# Mutations in a nanobody designed against a Sphingomonas lysozyme

The target is a lysozyme, possibly a single domain of it, from an unclassified Sphingomonas: MIDISHYQEQVADWAAVKRAGIVAVVHKATEGGDWTDENYKRRKHEIKEAGLLWGAYHFAGKSADGTLQAQHFLDFAKPEDNDLIAFDCERYGVFKQMEEFCLEIHRQLNRWPVIYGRHRLRLVMKGNGSSPVTKGEAI

The starting binder is a nanobody (VHH): QVQLVESGGGLVQVGGSLRLSCVVSGSDFSKSSVGWYRQAPGKRREMVADIERNGDTDYAGSVKGRFTISRDNAKKTSYLQMNNVKPEDTGVYYCRLFNGRFYWGQGTQVTVSS

In silico complex, binder last:
């Protein structure tokens, strides 16, 4: 699985990526309330045509409104039933924002996103273990 | 109440054409994006085509060049023109509307026969 965004070097041969043992690509779709990745739609089609699994992620913005961020993500990314959905809180995001995002994705799609944040994820989750989002219903 | 009603499905021969319609009521159609999805038996629903508020389109690779999505905001209707159909195009076709929330139609059956 590899993580790419509009800042990654161009990958020209997805068949070679698959032959190297990569099974899925998780690509940045949106950030915050209004940013979208210019390569997302083209790469989605290229990667799916190559037979790789597809995932889309939203990068948390500074805004606390996770519901609006989820709506922005869904509007642009339009994830399909078998696509991975992820929320990236590596730089920003607080638990309320993450919870709002996850609940809105679940409300609309009956699915839970994966949460990504490395070190910062531990800080975001601290003290919030009673939420359905953190008890393994979302993560 | 938002309602999406698909029509125009049916039996079509390989290489033939079919036009699907999705009539929307109860929503501000001009501010919504519209998508067409399909589900073959035993498979997950997959994207076929999408048309944005501004008319920009996007197509799955399997239908690009054969299918054309369009919209008529005055009639609150989206169309999917299916040309040169193949057996793998068989399935239930769903219209989807997004305006902050997803709304789905009930679907229309398309069957491609030899």
């Amino acid at each position: 699985m590899i993580d790419i965004s509009h800042y990654q070097e161009q990958v020209a041969d997805w068949a070679a990526v698959k032959r190297a043992g990569i099974v899925a690509v998780v690509h940045k779709a949106t950030e915050g309330g209004d940013w979208t990745d210019e390569n997302y739609k083209r790469r989605k089609h290229e990667i799916k045509e190559a037979g790789l699994l597809w995932g889309a992620y939203h990068f948390a913005g500074k805004s606390a409104d996770g519901t609006l961020q989820a709506q922005h993500f869904l509007d642009f990314a339009k994830p399909e039933d078998n696509d991975l959905i992820a929320f990236d809180c590596e730089r920003y995001g607080v638990f309320k924002q993450m919870e709002e995002f996850c609940l809105e994705i679940h409300r609309q799609l009956n699915r839970w996103p994966v949460i990504y944040g490395r070190h910062r994820l531990r800080l975001v989750m601290k003290g919030n273990g009673s939420s359905p989002v953190t008890k393994g219903e979302a993560i | 109440q938002v309602q999406l009603v698909e029509s125009g499905g049916g039996l079509v021969q390989v290489g033939g054409s079919l036009r699907l319609s999705c009539v929307v009521s109860g929503s501000d159609f001009s501010k919504s994006s519209v998508g067409w999805y399909r589900q073959a038996p035993g498979k997950r629903r997959e994207m076929v085509a999408d048309i944005e508020r501004n008319g920009d389109t996007d197509y799955a690779g399997s239908v690009k060049g054969r299918f054309t999505i369009s919209r008529d905001n005055a009639k609150k209707t989206s169309y999917l023109q299916m040309n040169n159909v193949k057996p793998e195009d068989t399935g239930v076709y769903y219209c989807r509307l997004f305006n902050g929330r997803f709304y789905w139609g009930q679907g229309t059956q398309v069957t491609v026969s030899s």

Residues are numbered sequentially along each chain, not by an antibody scheme. All structures, and all gains or losses in binding, are computed rather than measured.

The site spans helices and adjoining loop residues. The binder's CDR2 faces the target's Lys41, His45, Asp75 and Lys78, while CDR3 lies against Gln71, Leu74, Asp75, Lys78 and Arg107 to Leu109. Framework residues Arg44 and Met47 reach the target's loop from Glu80 to Asn82. Each trial mutates the running best, initially the starting design, and is compared with it.

## The CDR2 and CDR3 contacts

Trial 1 combines D50N and G100S. The binder's Asp50 forms a salt bridge with the target's Lys78, and the Gly100 backbone hydrogen-bonds to the target's Gln108. Predicted binding is much weaker, and no reliable pose emerges. Asparagine removes a complementary charge and serine may restrict a turn that needs glycine's flexibility, so either could be responsible.

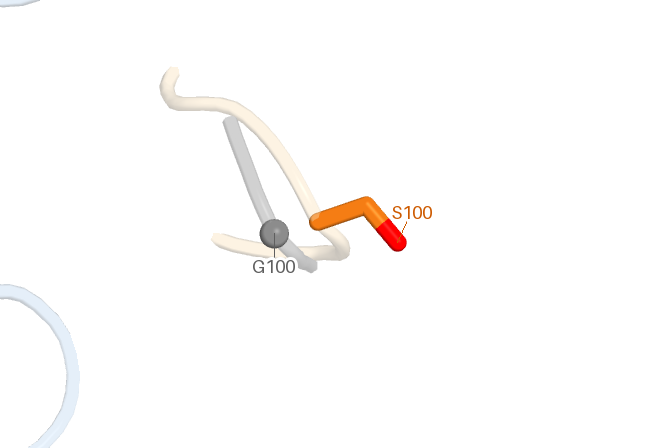
G100S, with no target residue close enough to draw; close-ups show old side chains in gray, new ones in orange and target residues in blue. Only one of the repeated predictions is pictured each time, with dashes for its possible hydrogen bonds; some don't hold up in repeat predictions, and the text doesn't count them.

Trial 2 makes D58L and Y59H in CDR2. Asp58 rests against the target's Lys41 and His45 and hydrogen-bonds to the latter, as does the backbone of Tyr59. The pair is predicted to be very harmful, leaving the binder's placement uncertain. Leucine's side chain cannot hydrogen-bond, which may matter beside these polar residues.

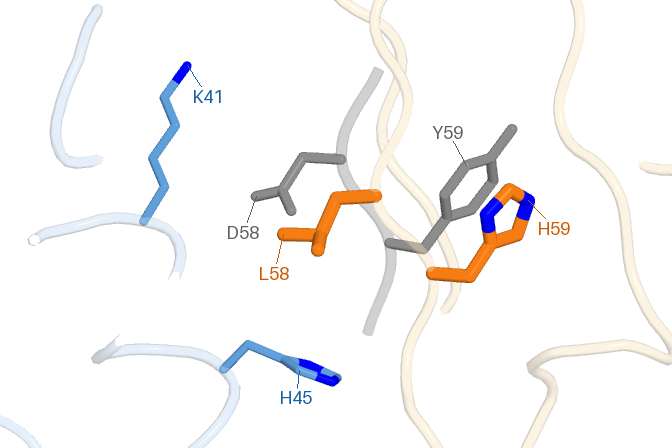
D58L and Y59H beside the target's Lys41 and His45.

Trial 3 pairs G100S with R101S. Gly100 bonds to the target's Gln108, and Arg101 lies against the target's Arg107 despite their shared positive charge. Predicted binding drops sharply, with no dependable pose. Any relief from repulsion may be outweighed by lost packing or by the replacement of glycine.

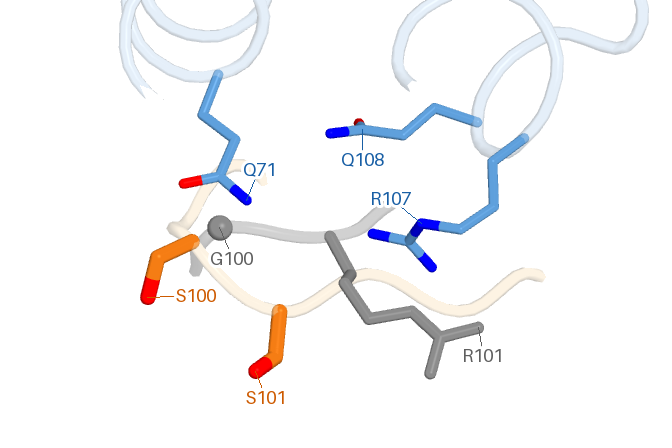
G100S and R101S with the target's Gln71, Arg107 and Gln108.

Trial 4 introduces Y59K and R101Y, changing the binder's backbone link to the target's His45 and the residue beside the target's Arg107. The combination is predicted to be helpful and becomes the running best. Lys59 keeps the backbone bond, Tyr101 packs against Arg107 and Gln108, and the binder's framework Arg45 gains a salt bridge with the target's Asp81. Removing a like charge could contribute, but so could Lys59, and their effects are not separated.

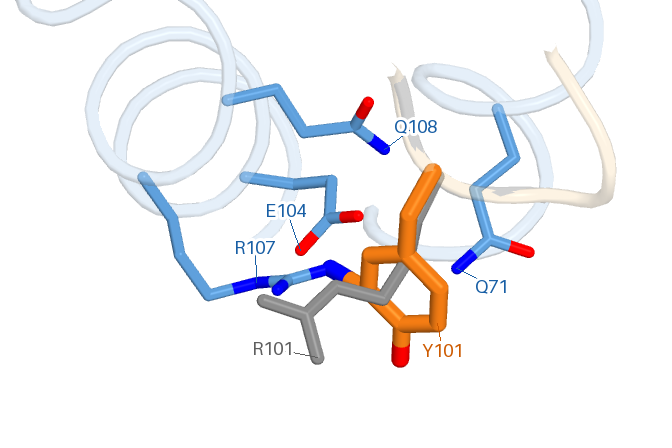
R101Y among the target's Gln71, Glu104, Arg107 and Gln108.

## The surface around the target's Asp75 and Lys78

Trial 5 makes R96F and F98R in CDR3. Arg96 touches the target's like-charged Lys78, and Phe98 covers the target's Leu74 and Asp75. Predicted binding is far weaker, and the complex has no well-defined arrangement. Arginine may be a poor substitute for a ring lying on leucine, although Phe96 could also be at fault.

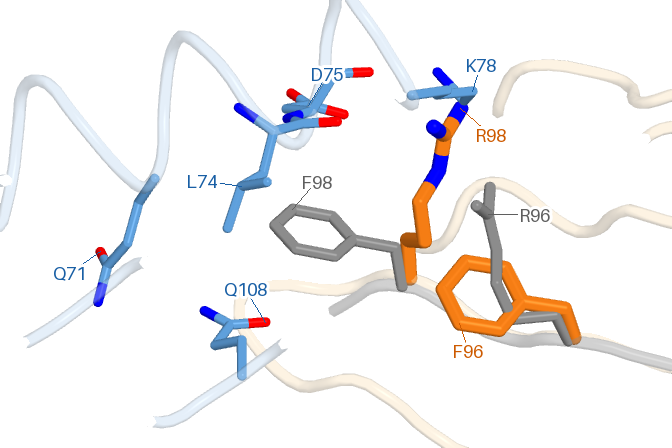
R96F and F98R near the target's Gln71, Leu74, Asp75, Lys78 and Gln108.

Trial 6 applies E52T and R53H. The binder's Glu52 forms salt bridges with the target's Lys41 and Lys78, while sitting near the like-charged Asp75, with which the binder's Arg53 pairs. These mutations are predicted to be very harmful, and no trustworthy pose results. Threonine and a mostly neutral histidine probably cannot sustain this network of charges.

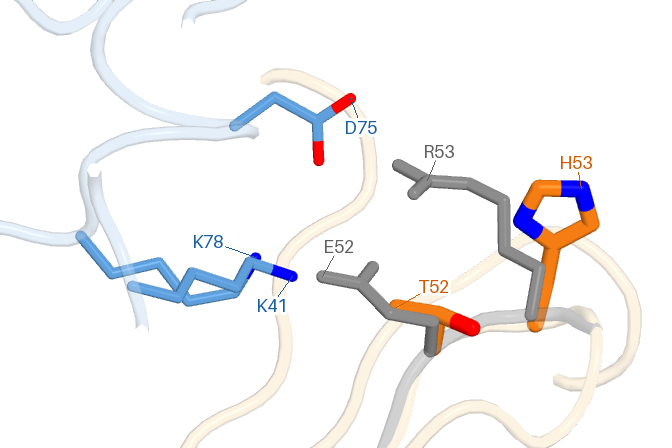
E52T and R53H with the target's Lys41, Asp75 and Lys78.

Trial 7 joins R53G, at the salt bridge to the target's Asp75, with G100V, at the backbone bond to the target's Gln108. A large loss of binding is predicted, without a settled pose. Glycine offers Asp75 no charge, and branched valine may strain the CDR3 turn.

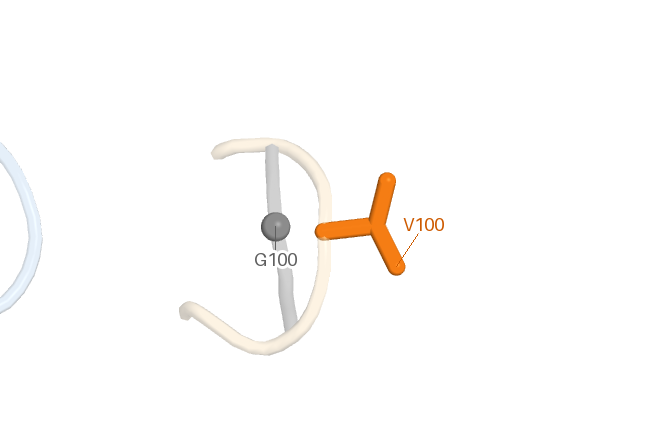
G100V, with no target residue near enough to be drawn.

## The target's Gln108 patch and the polar contacts of CDR2

Trial 8 combines D58N and F102V. Asp58 touches and hydrogen-bonds to the target's His45. Phe102 packs against the target's Leu74, Gln108 and Leu109, and its backbone bonds to Gln108. Predicted binding is much weaker, and the binder cannot be placed reliably. Valine may be too small for this patch, or the charge at position 58 may matter.

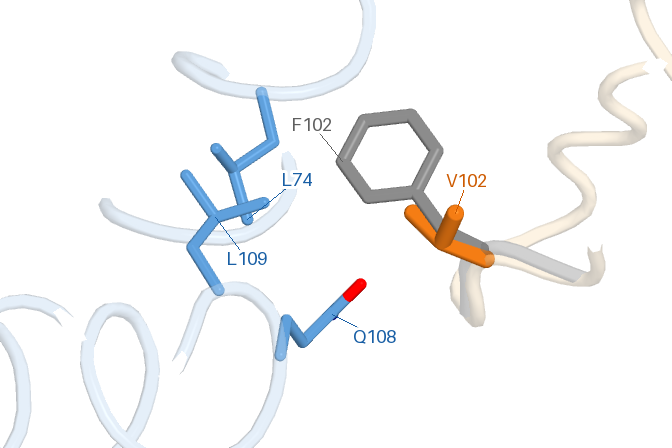
F102V beside the target's Leu74, Gln108 and Leu109.

Trial 9 makes E52D and Y101R. Glu52 bridges the target's Lys41 and Lys78, and Tyr101 lies on the target's Arg107 and Gln108. The pair is predicted to be harmful. Asp52 holds no stable contact, Arg101 touches Gln108 but brings positive charge back near Arg107, and the binder's Arg45 loses its salt bridge. Aspartate has the same charge as glutamate but seems too short to reach the lysines.

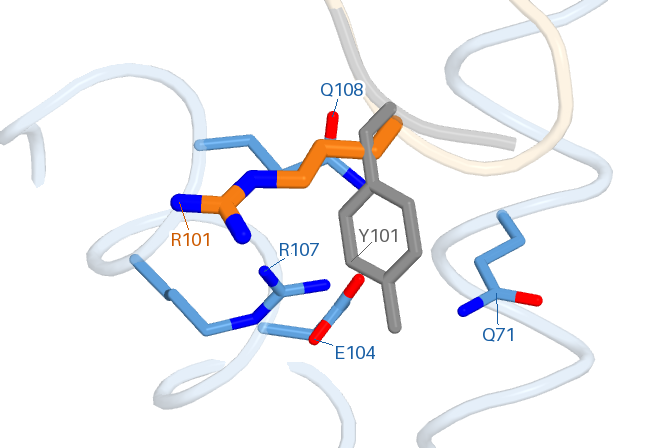
Y101R with the target's Gln71, Glu104, Arg107 and Gln108.

Trial 10 couples R53K, at the binder's salt bridge to the target's Asp75, with Y101R, again replacing the ring on Arg107 and Gln108. Predicted binding is weaker. Arg101 keeps that packing, with like charges close together, while Lys53 makes no lasting contact. Asp75 may need the reach and broad hydrogen-bonding group of arginine, since positive charge alone does not preserve the bridge.

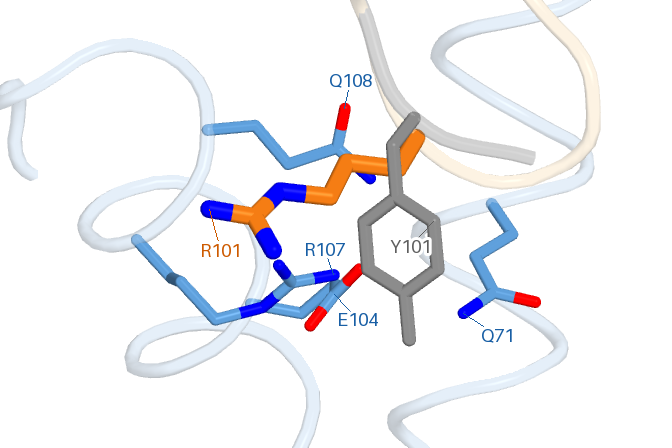
Y101R facing the target's Gln71, Glu104, Arg107 and Gln108.

Trial 11 makes R53V and G100S, altering the binder's partners for the target's Asp75 and Gln108 respectively. The change is predicted to be very harmful and yields no credible pose. Valine cannot form the salt bridge, and serine may again disturb the turn, though neither is tested alone.

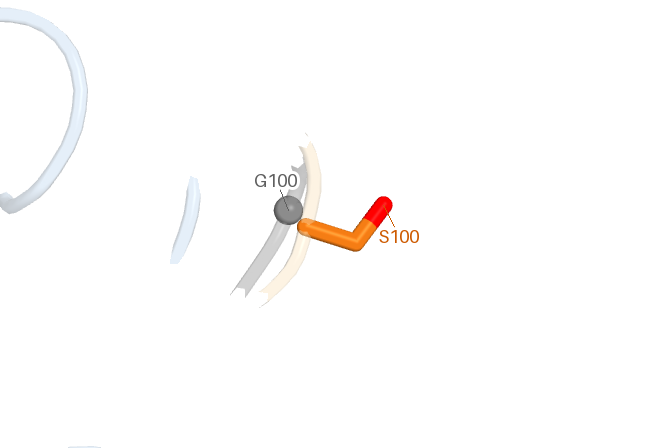
G100S, with no target residue within drawing distance.

Trial 12 introduces D58E and F102Q. Asp58 bonds to the target's His45, and Phe102 covers the target's Leu74, Gln108 and Leu109. Predicted binding is far weaker. Glu58 retains the His45 contacts, and Gln102 packs against and hydrogen-bonds to Gln108 but leaves both leucines. Elsewhere, the binder's Arg45 loses its salt bridge, Met47 stops packing on His45, and Glu52 is no longer close to Asp75. The pattern suggests that polar bonds do not make up for lost hydrophobic contact at position 102.

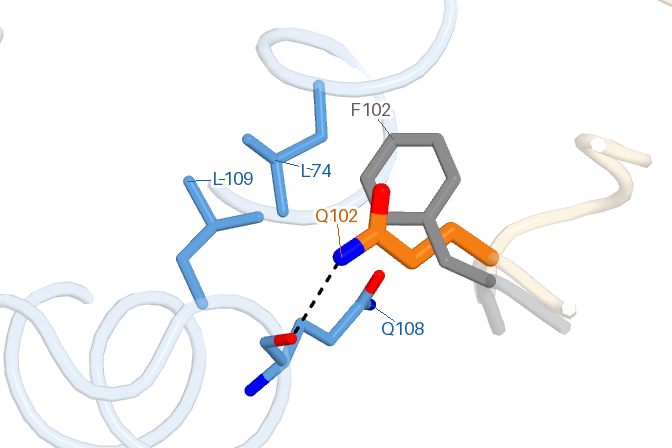
F102Q with the target's Leu74, Gln108 and Leu109.

## Contacts from all three CDRs

Trial 13 pairs K59S with Y101L. The Lys59 backbone bonds to the target's His45, and Tyr101 rests on the target's Arg107 and Gln108. Predicted binding falls steeply, and the pose is unresolved. Leucine may suit these polar neighbors poorly, while the contacts do not explain any effect of serine, which keeps the same backbone groups.

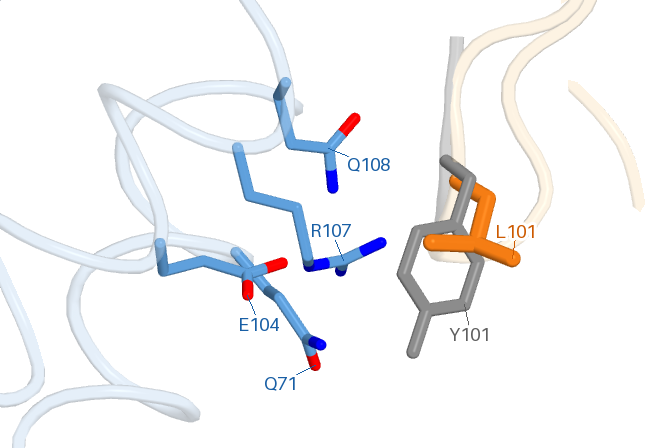
Y101L near the target's Gln71, Glu104, Arg107 and Gln108.

Trial 14 makes K59R, at the backbone bond to the target's His45, and R96F, where the binder's arginine touches the target's Lys78. The pair is predicted to be very harmful, with no reliable placement. The contacts give no clear reason, since one mutation conserves charge and the other removes a repulsion. Phe96 is shared with trial 5 and may be poorly accommodated.

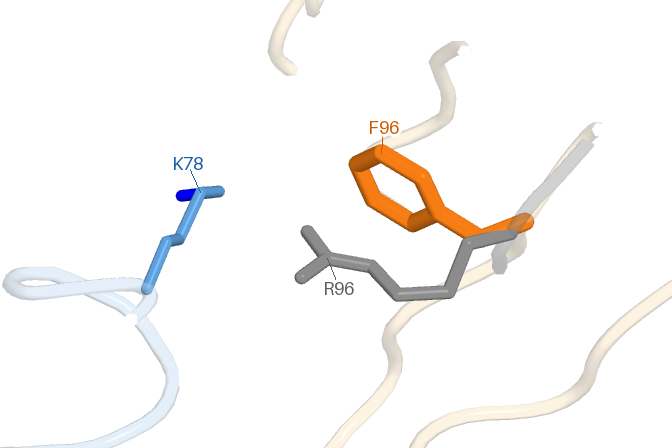
R96F beside the target's Lys78.

Trial 15 combines S33L in CDR1 with F102L. Ser33 only grazes the target's Asp75 and Lys78, whereas Phe102 sits on the target's Leu74, Gln108 and Leu109. Predicted binding is much weaker, and no convincing pose is found. Leu33 may crowd the charged pairs nearby, or Leu102 may have an unsuitable shape.

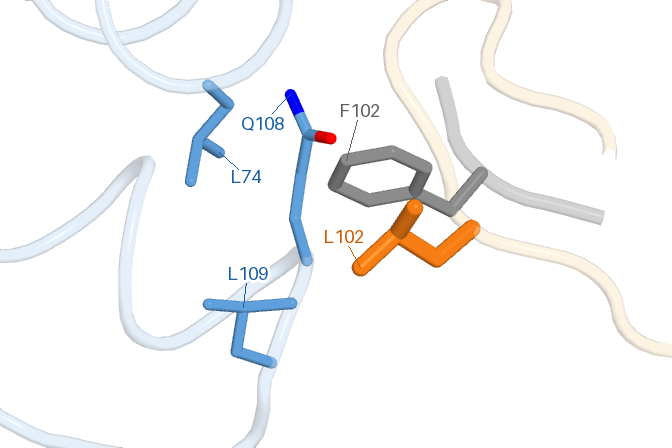
F102L with the target's Leu74, Gln108 and Leu109.

Trial 16 applies E52W and R53F to the binder residues that pair with the target's Lys41, Lys78 and Asp75. The model predicts a large loss of binding and leaves the pose undetermined. Bulky uncharged rings cannot form salt bridges and probably obstruct this charged surface.

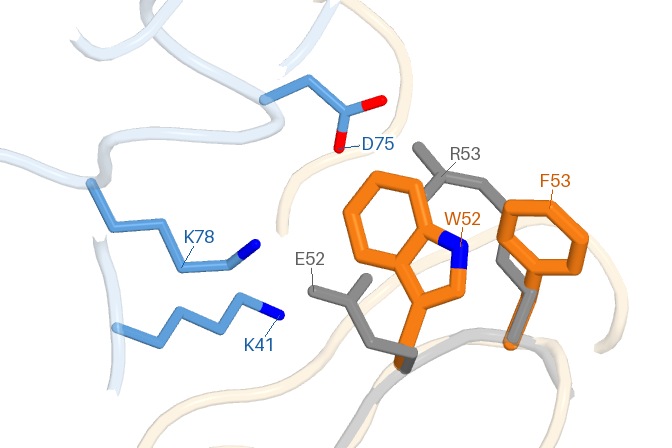
E52W and R53F near the target's Lys41, Asp75 and Lys78.

Trial 17 makes Y101R and F102I. Tyr101 packs on the target's Arg107 and Gln108, and Phe102 on Leu74, Gln108 and Leu109. Predicted binding is stronger, and this variant becomes the running best. Ile102 keeps the backbone bond and the packing on Gln108 and Leu109, though not Leu74. Arg101 touches Gln108 and is again near Arg107, while the binder's Arg96 is no longer close to the target's Lys78. Isoleucine may fit the patch better, but it is not tested alone. The result also suggests that the losses in trials 9 and 10 owe more to their CDR2 mutations than to Arg101.

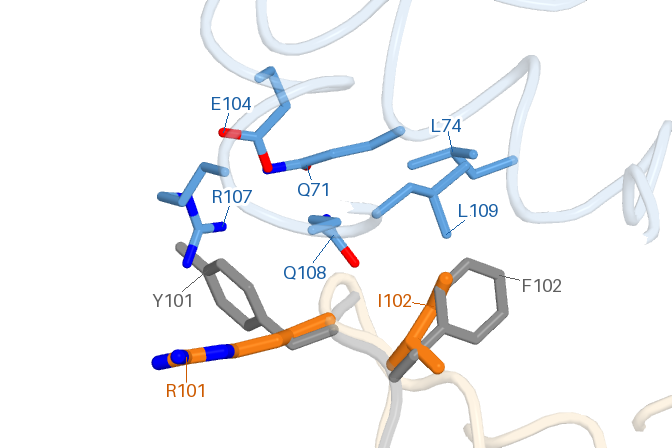
Y101R and F102I with the target's Gln71, Leu74, Glu104, Arg107, Gln108 and Leu109.

## The interface as a whole

The best design overall comes from trial 17: QVQLVESGGGLVQVGGSLRLSCVVSGSDFSKSSVGWYRQAPGKRREMVADIERNGDTDKAGSVKGRFTISRDNAKKTSYLQMNNVKPEDTGVYYCRLFNGRIYWGQGTQVTVSS

Because position 101 has returned to arginine, it differs from the start only by Y59K and F102I. Its predicted binding is much stronger than the starting design's, and its interface is modelled with confidence, including hydrogen bonds from the binder's Ser33 to the target's Asp75 and from Arg44 to the target's Asn82.

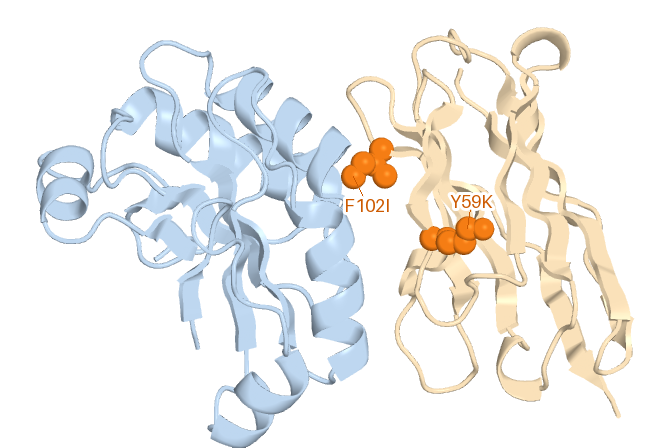
The final complex, with the target in pale blue, the binder in pale orange and side chains that differ from the start as orange spheres.

Every trial changes two residues, so preferences at single positions are inferences. In CDR2, the predictions favor charges of matching sign and sufficient reach: Asp50 for the target's Lys78, Glu52 for Lys41 and Lys78, and Arg53 for Asp75. They also favor Asp58 and Lys59 beside the target's His45, with framework Arg44 and Met47 still on the neighboring loop.

In CDR3, they favor keeping Arg96, Phe98 over the target's Leu74, and glycine at position 100. Position 101 accepts arginine or tyrosine, even with the target's Arg107 nearby. Position 102 appears to need a hydrophobic side chain of particular shape against Gln108 and Leu109, with isoleucine in the best design and phenylalanine also workable, whereas variants carrying valine, leucine or glutamine fare poorly.

The predictions argue against neutralizing or shortening the CDR2 salt-bridge partners, adding bulk near the target's Asp75 and Lys78, replacing Gly100, or making position 102 polar.